# Fitting a minibinder to a ketosteroid isomerase-related protein

How do you cover a greasy surface with charged and polar groups scattered through it? Nonpolar side chains favor burial, while charges resist leaving water. That was the problem posed by this site on a ketosteroid isomerase-related protein from Ferrimonas. Every structure and binding effect here was computed, not measured.

The target: MSTNPKPAWLLEFAVVWQQELSNHNLDALDSVYHSEMLFEDPSGQIHGRINFKAHLAKLYQNVDEASFQLHEPVVQDNQRVAQPWTMTLRHPRLAGGDPVYVEGISLLTAQSGKIVSHRDYFDMGEMLYESIPLVGPLVRLVKNRVSP

The starting 84-residue binder: SSEEEIEIIEEAIEILEEEIEENPDPDEKIKLQVIKVLLEIIKEAKEKNPNATDEEIKKILAKDPEFLRLRYIEIFFVDPDDDN

Backbone model:
């Protein structure tokens, strides 16, 4: 069975997320996202493209790498797409700076060729596992600070 | 003793609750909240199994939605320790 054709905004989305954002070109979001878009992920919600750009600016400032490999999307129509991806993430507090691979999916809804809703689903436990401190040393530090 | 350890953790949690309420800096609140939730989960795990290993408790943390959300914000969106 053939898949539905990819809408033009999805092609542009792919260029933005695979190329432009890893080069820190956050203004590229303006051509793909509606100004009043809603972003959601496991950590919460962000209302508006300006706030979303600020959120991403902070994320890219604080990581050594965040790059995306987009996989074959499920295209319902010109307005609704499920876009699976793999993120390569490098941060000094994750796995000693070694790459961490995070699998996820974006549920995208567009109106008039601009994304109005973008919700990411991914496993935060898988992403953050290597950042969780050793419990024994933490408990010992706490004991030293509260005990005379 | 394990009972003494739990009491010390409880005292630390109470101190953290006061520090969180008093701190006007949202970024510092996140840092303190991560520690508080860590200690709450450690306390609960040790109450259920005093012999719980570090790795067992780490796996519990890796499934706790409140801890994960706070840790995510702390790592990616809170600047590292500032230099006062």

All substitutions were in the binder, and each step was compared with the parent sequence, the best design up to then.

## The target's C-terminal stretch

We began with L38K+E55G. Leu38 rested on target Pro133 and Leu138, and Glu55 hydrogen-bonded to target Tyr129. Under this pair, predicted affinity moved downward. Lys38 formed a salt bridge with target Glu130, Gly55 had no steady contact, and the binder shifted. The bridge apparently could not repay the lost packing and hydrogen bond.

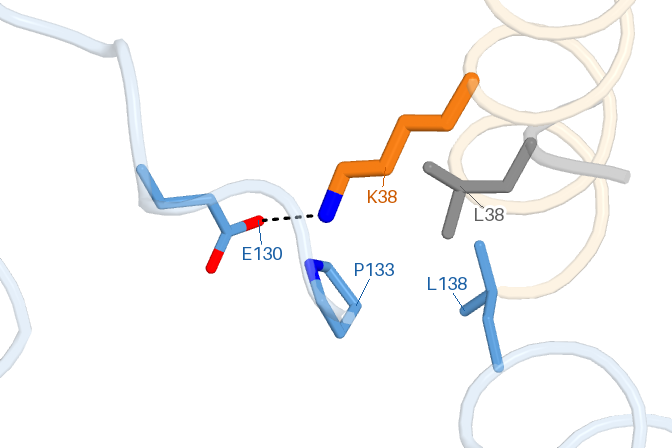
L38K beside target Glu130, Pro133 and Leu138, with the old side chain gray, the new one orange and target residues blue. Here and below, any dashes link polar atoms that lie close in one sampled model; the discussion ignores those that don't recur across predictions.

Next came I8V+A12Y. Ile8 lay against target Lys143, and Ala12 grazed target Val142 and Val146. The variant was predicted to be less able to bind. Tyr12 reached all three, while Val8 lost contact. Perhaps the ring was too bulky, or the longer isoleucine was missed.

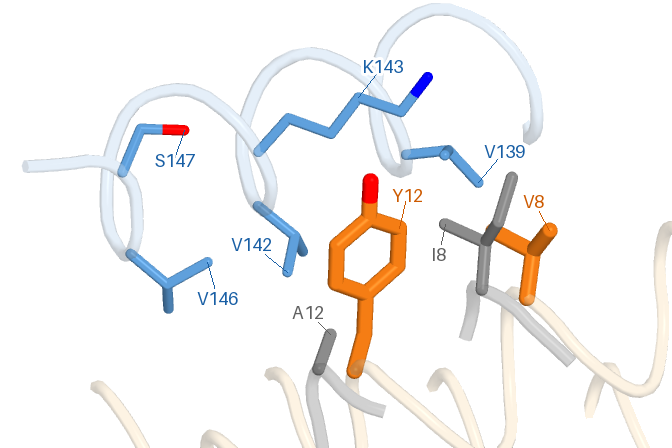
I8V+A12Y near target Val142, Lys143 and Val146.

In D54T+A62W, the original Asp54 touched target Val135 and hydrogen-bonded to the backbone of target Gly136, while Ala62 met target Tyr129. The modelled complex showed impaired binding. Thr54 moved to target Ile132, and Trp62 covered target Gly125 and Tyr129. Binder positions 54 and 55 both lost their hydrogen bonds, a plausible cost.

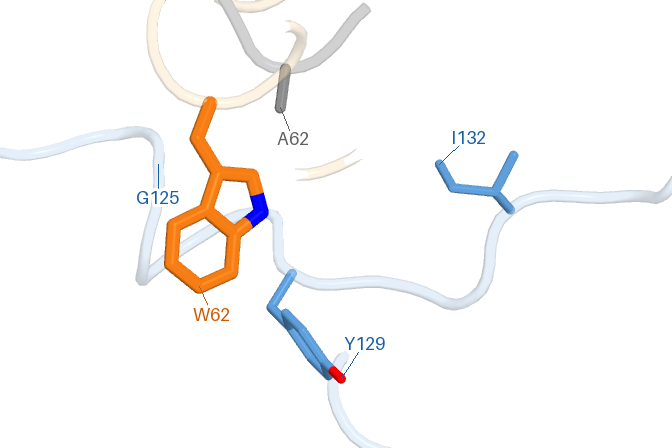
A62W with target Gly125, Tyr129 and Ile132.

I35E+F67Y replaced Ile35, which had no lasting partner, and Phe67, which leaned on target Ile132. This complex was predicted to bind more tightly and became the parent sequence. Tyr67 kept the contact, while Glu35 and the binder's unchanged Glu19 both formed salt bridges with target Arg145. Charge pairing probably helped, though neither substitution was tested alone.

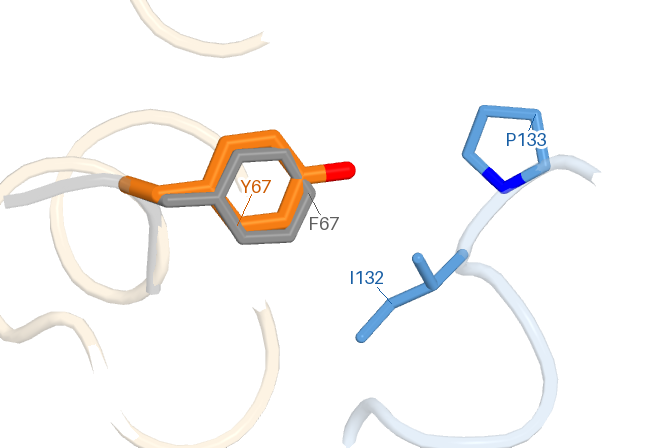
F67Y beside target Ile132 and Pro133.

## The methionine patch and the flanking arginines

Before L39I+Y72L, Leu39 touched target Val142, and Tyr72 spanned target Ser43, Phe122, Met124 and Met127. With the pair introduced, we saw looser computed binding. Ile39 lost contact and Leu72 kept only the methionines, suggesting that too little surface remained covered.

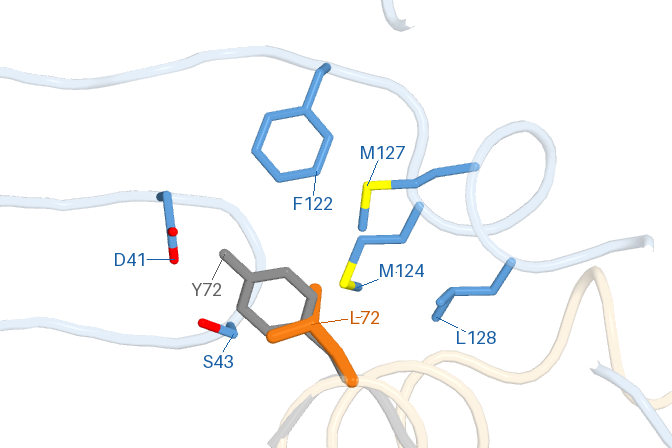
Y72L among target Ser43, Phe122, Met124 and Met127.

I9V+E55D shortened Ile9, which brushed target Val139, and Glu55, the partner of target Tyr129. The predicted verdict was an equivalent binder, so the parent sequence stayed. Val9 had no steady contact, but Asp55 preserved the hydrogen bond. Either acid seemed to serve.

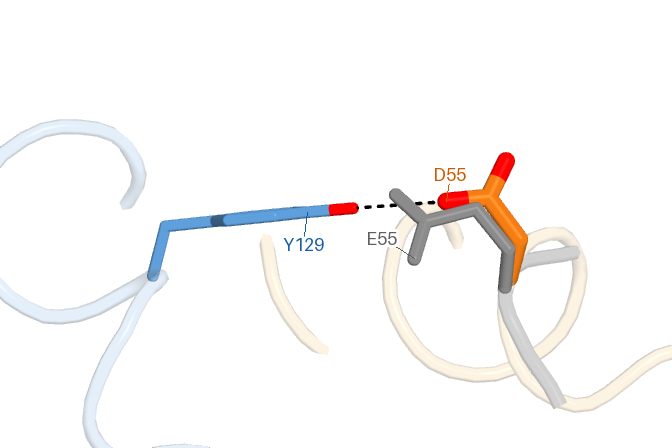
E55D beside target Tyr129.

E4D+E74T changed Glu4, which had no regular partner, and Glu74, salt-bridged to target Arg93. Predicted affinity hardly moved, and neither substitution was kept. Asp4 remained unengaged and Thr74 only grazed the arginine, so that bridge looked dispensable.

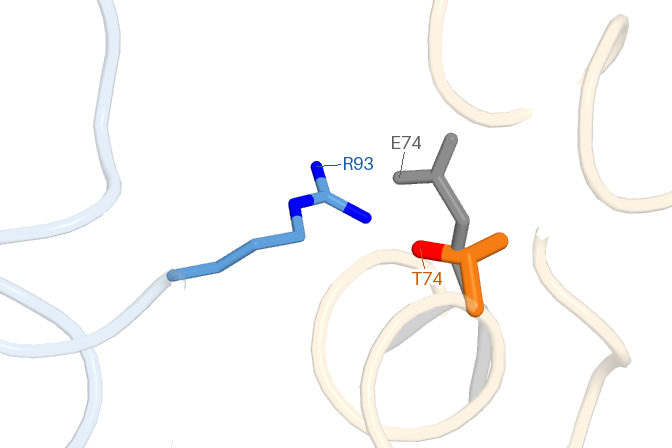
E74T beside target Arg93.

A12S+L16R altered two glancing contacts: Ala12 with target Val142 and Val146, and Leu16 with target Arg145. The variant was predicted to be far less able to bind. Ser12 still skimmed the valines, but Arg16 put positive charge beside target Arg145, whose bridge to binder Glu19 disappeared. Repulsion was a likely cause, and polar serine may also have suited the valines poorly.

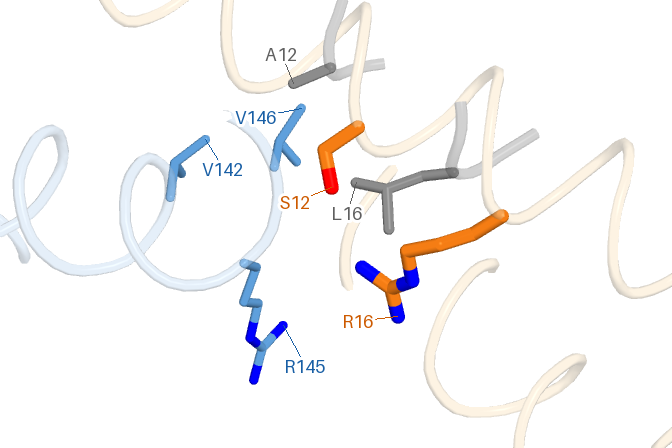
A12S+L16R near target Val142, Arg145 and Val146, with the old binder laid onto the new pose.

With E55M+R69Y, we returned to Glu55's hydrogen bond with target Tyr129 and also changed Arg69, which lay on target Ser43. The modelled complex showed severely impaired binding. Tyr69 kept the serine contact, Met55 scarcely reached the target tyrosine, and the binder shifted. As with glycine, removing the acid at 55 may have cost an anchor.

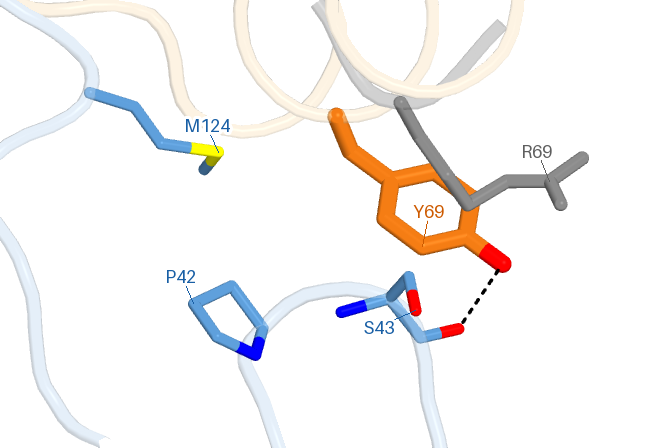
R69Y with target Pro42, Ser43 and Met124.

## Along the binder's fourth helix

R71Q+F77R involved two well-connected residues. Arg71 touched target Leu128 and hydrogen-bonded to the side chain and backbone of target Ser131, despite the like charge of target Arg93 nearby. Phe77 rested on target His55, Lys58 and Leu59. The complex was predicted to bind less tightly than with the parent sequence. Gln71 lost the backbone bond, and Arg77 made only faint contacts. An arginine probably fitted poorly beside the target's lysine.

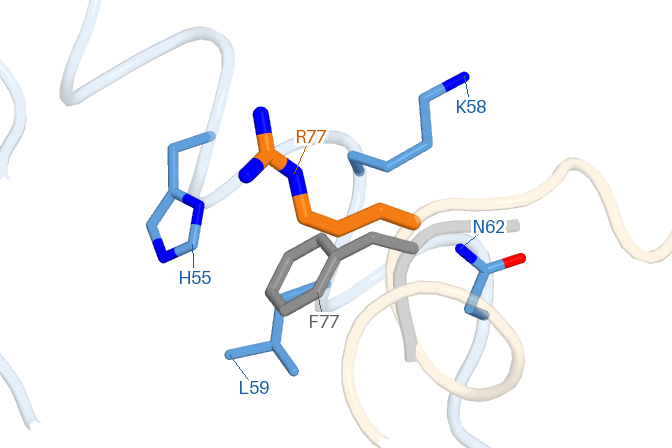
F77R near target His55, Lys58, Leu59 and Asn62.

Before L68V+I75S, Leu68 covered target Met124, Gly125 and Leu128, while Ile75 met target His91 through packing and a backbone hydrogen bond. What we saw was looser predicted binding. Val68 fell short of target Leu128. Ser75 made backbone hydrogen bonds to target His91 and Arg93 but lost the packing. Both positions may have needed more nonpolar bulk.

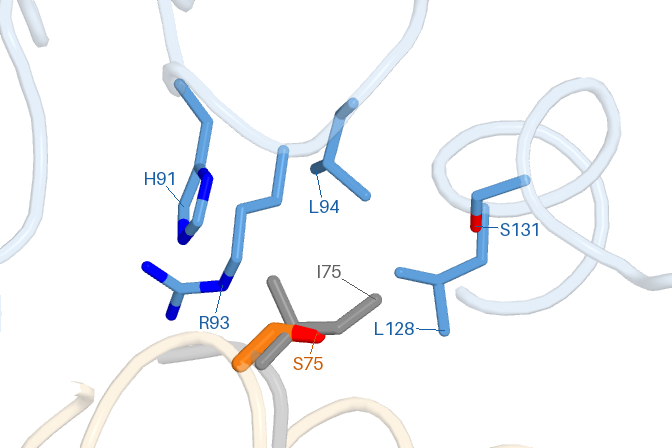
I75S beside target His91, Arg93 and Leu94.

I57V+L68I revisited Leu68 on that same patch and trimmed Ile57, which touched target Val135. The computed verdict was a comparable binder, and the parent sequence stood. Val57 kept its partner and Ile68 kept all three, supporting the idea that reaching target Leu128 mattered.

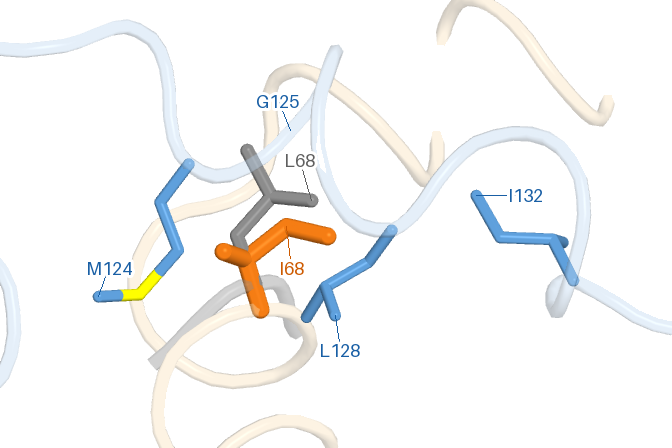
L68I against target Met124, Gly125 and Leu128.

## Around target Tyr129

K58M+A62M changed two binder residues lying on target Tyr129, with Lys58 also touching target Ile132. Predicted affinity moved sharply downward. Met62 still met the tyrosine, but Met58 kept only the isoleucine, and binder Glu55 lost its hydrogen bond. The methionines may have disrupted the arrangement around this ring.

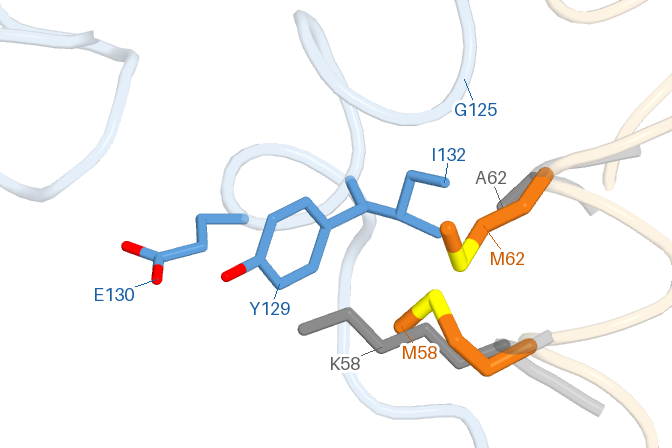
K58M+A62M near target Tyr129 and Ile132.

K58Y+E74D replaced that same binder lysine and shortened Glu74, the salt-bridge partner of target Arg93. The variant was expected to be less able to bind. Asp74 kept the bridge. Tyr58 lay along target Ile132, Pro133 and Leu134, hydrogen-bonding to the proline's backbone. It had left target Tyr129, however, which may have outweighed those gains.

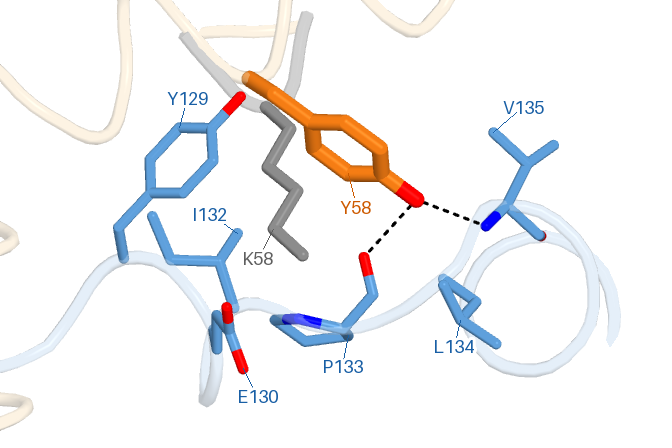
K58Y with target Tyr129, Ile132, Pro133 and Leu134.

## The His91 loop and the Lys143 helix of the target

In E74Q+I75L, the outgoing Glu74 paired with target Arg93, and Ile75 sat against target His91. The modelled complex showed improved binding, and this became the parent sequence. Gln74 only brushed the arginine, while Leu75 packed against both target residues and kept the backbone hydrogen bond to the histidine. Leucine's shape may have suited the loop, but contacts also changed elsewhere, and neither substitution could be credited alone.

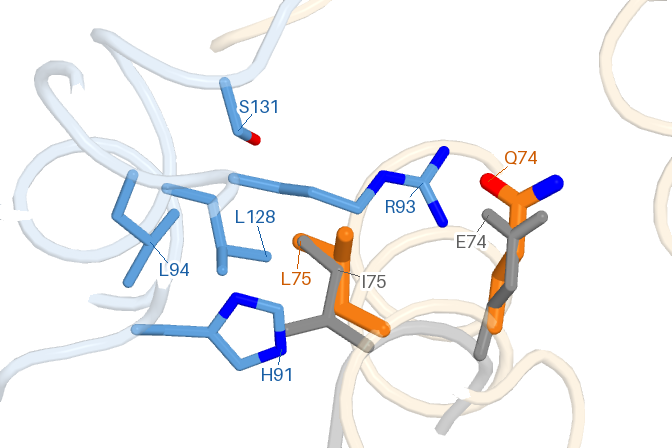
E74Q+I75L beside target His91, Arg93 and Leu94.

I8E+I42V changed Ile8, now on target Val139 and Lys143, and Ile42, on target Leu138. The complex was predicted to bind about as tightly as before, so the parent sequence remained. Glu8 formed a salt bridge with target Lys143, and Val42 met target Val135. Charge pairing seemingly offset lost packing.

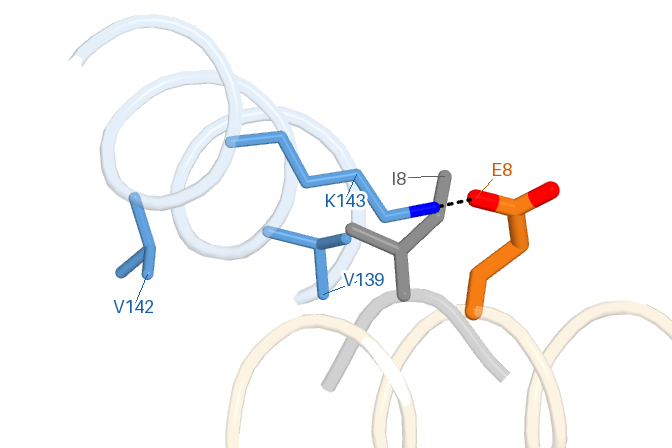
I8E near target Val139, Val142 and Lys143.

## The whole interface

The best predicted design carried I35E+F67Y+E74Q+I75L: SSEEEIEIIEEAIEILEEEIEENPDPDEKIKLQVEKVLLEIIKEAKEKNPNATDEEIKKILAKDPEYLRLRYIQLFFVDPDDDN

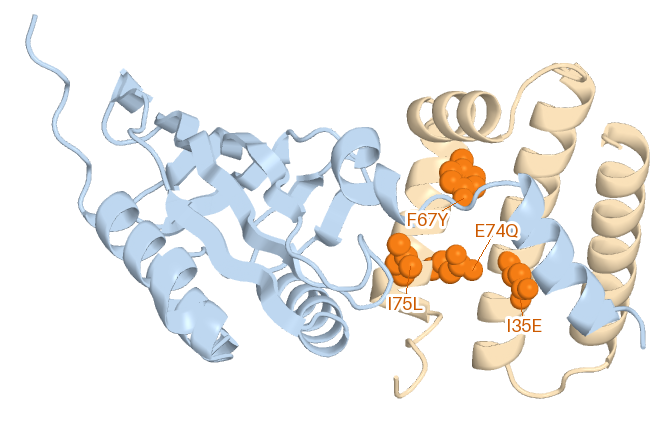
The final complex, with the target pale blue, the binder pale orange and the I35E+F67Y+E74Q+I75L side chains as orange spheres.

So what did this target want? Because substitutions came in pairs, each preference was an inference. On the binder's fourth helix, the predictions favored leucine or isoleucine at 68, leucine at 75, aromatic rings at 67, 72 and 77, and a hydrogen-bonding arginine at 71. Binder Phe76 packed extensively but was never varied, and position 74 needed no charge.

Around target Tyr129, they favored a binder with an acid at 55, lysine at 58 and a small alanine at 62. Facing target Arg145, they favored glutamates at 19 and 35. They argued against positive charge beside that arginine, serine or tyrosine at binder position 12, smaller nonpolar contacts along the fourth helix, and changes that loosened the hold on target Tyr129.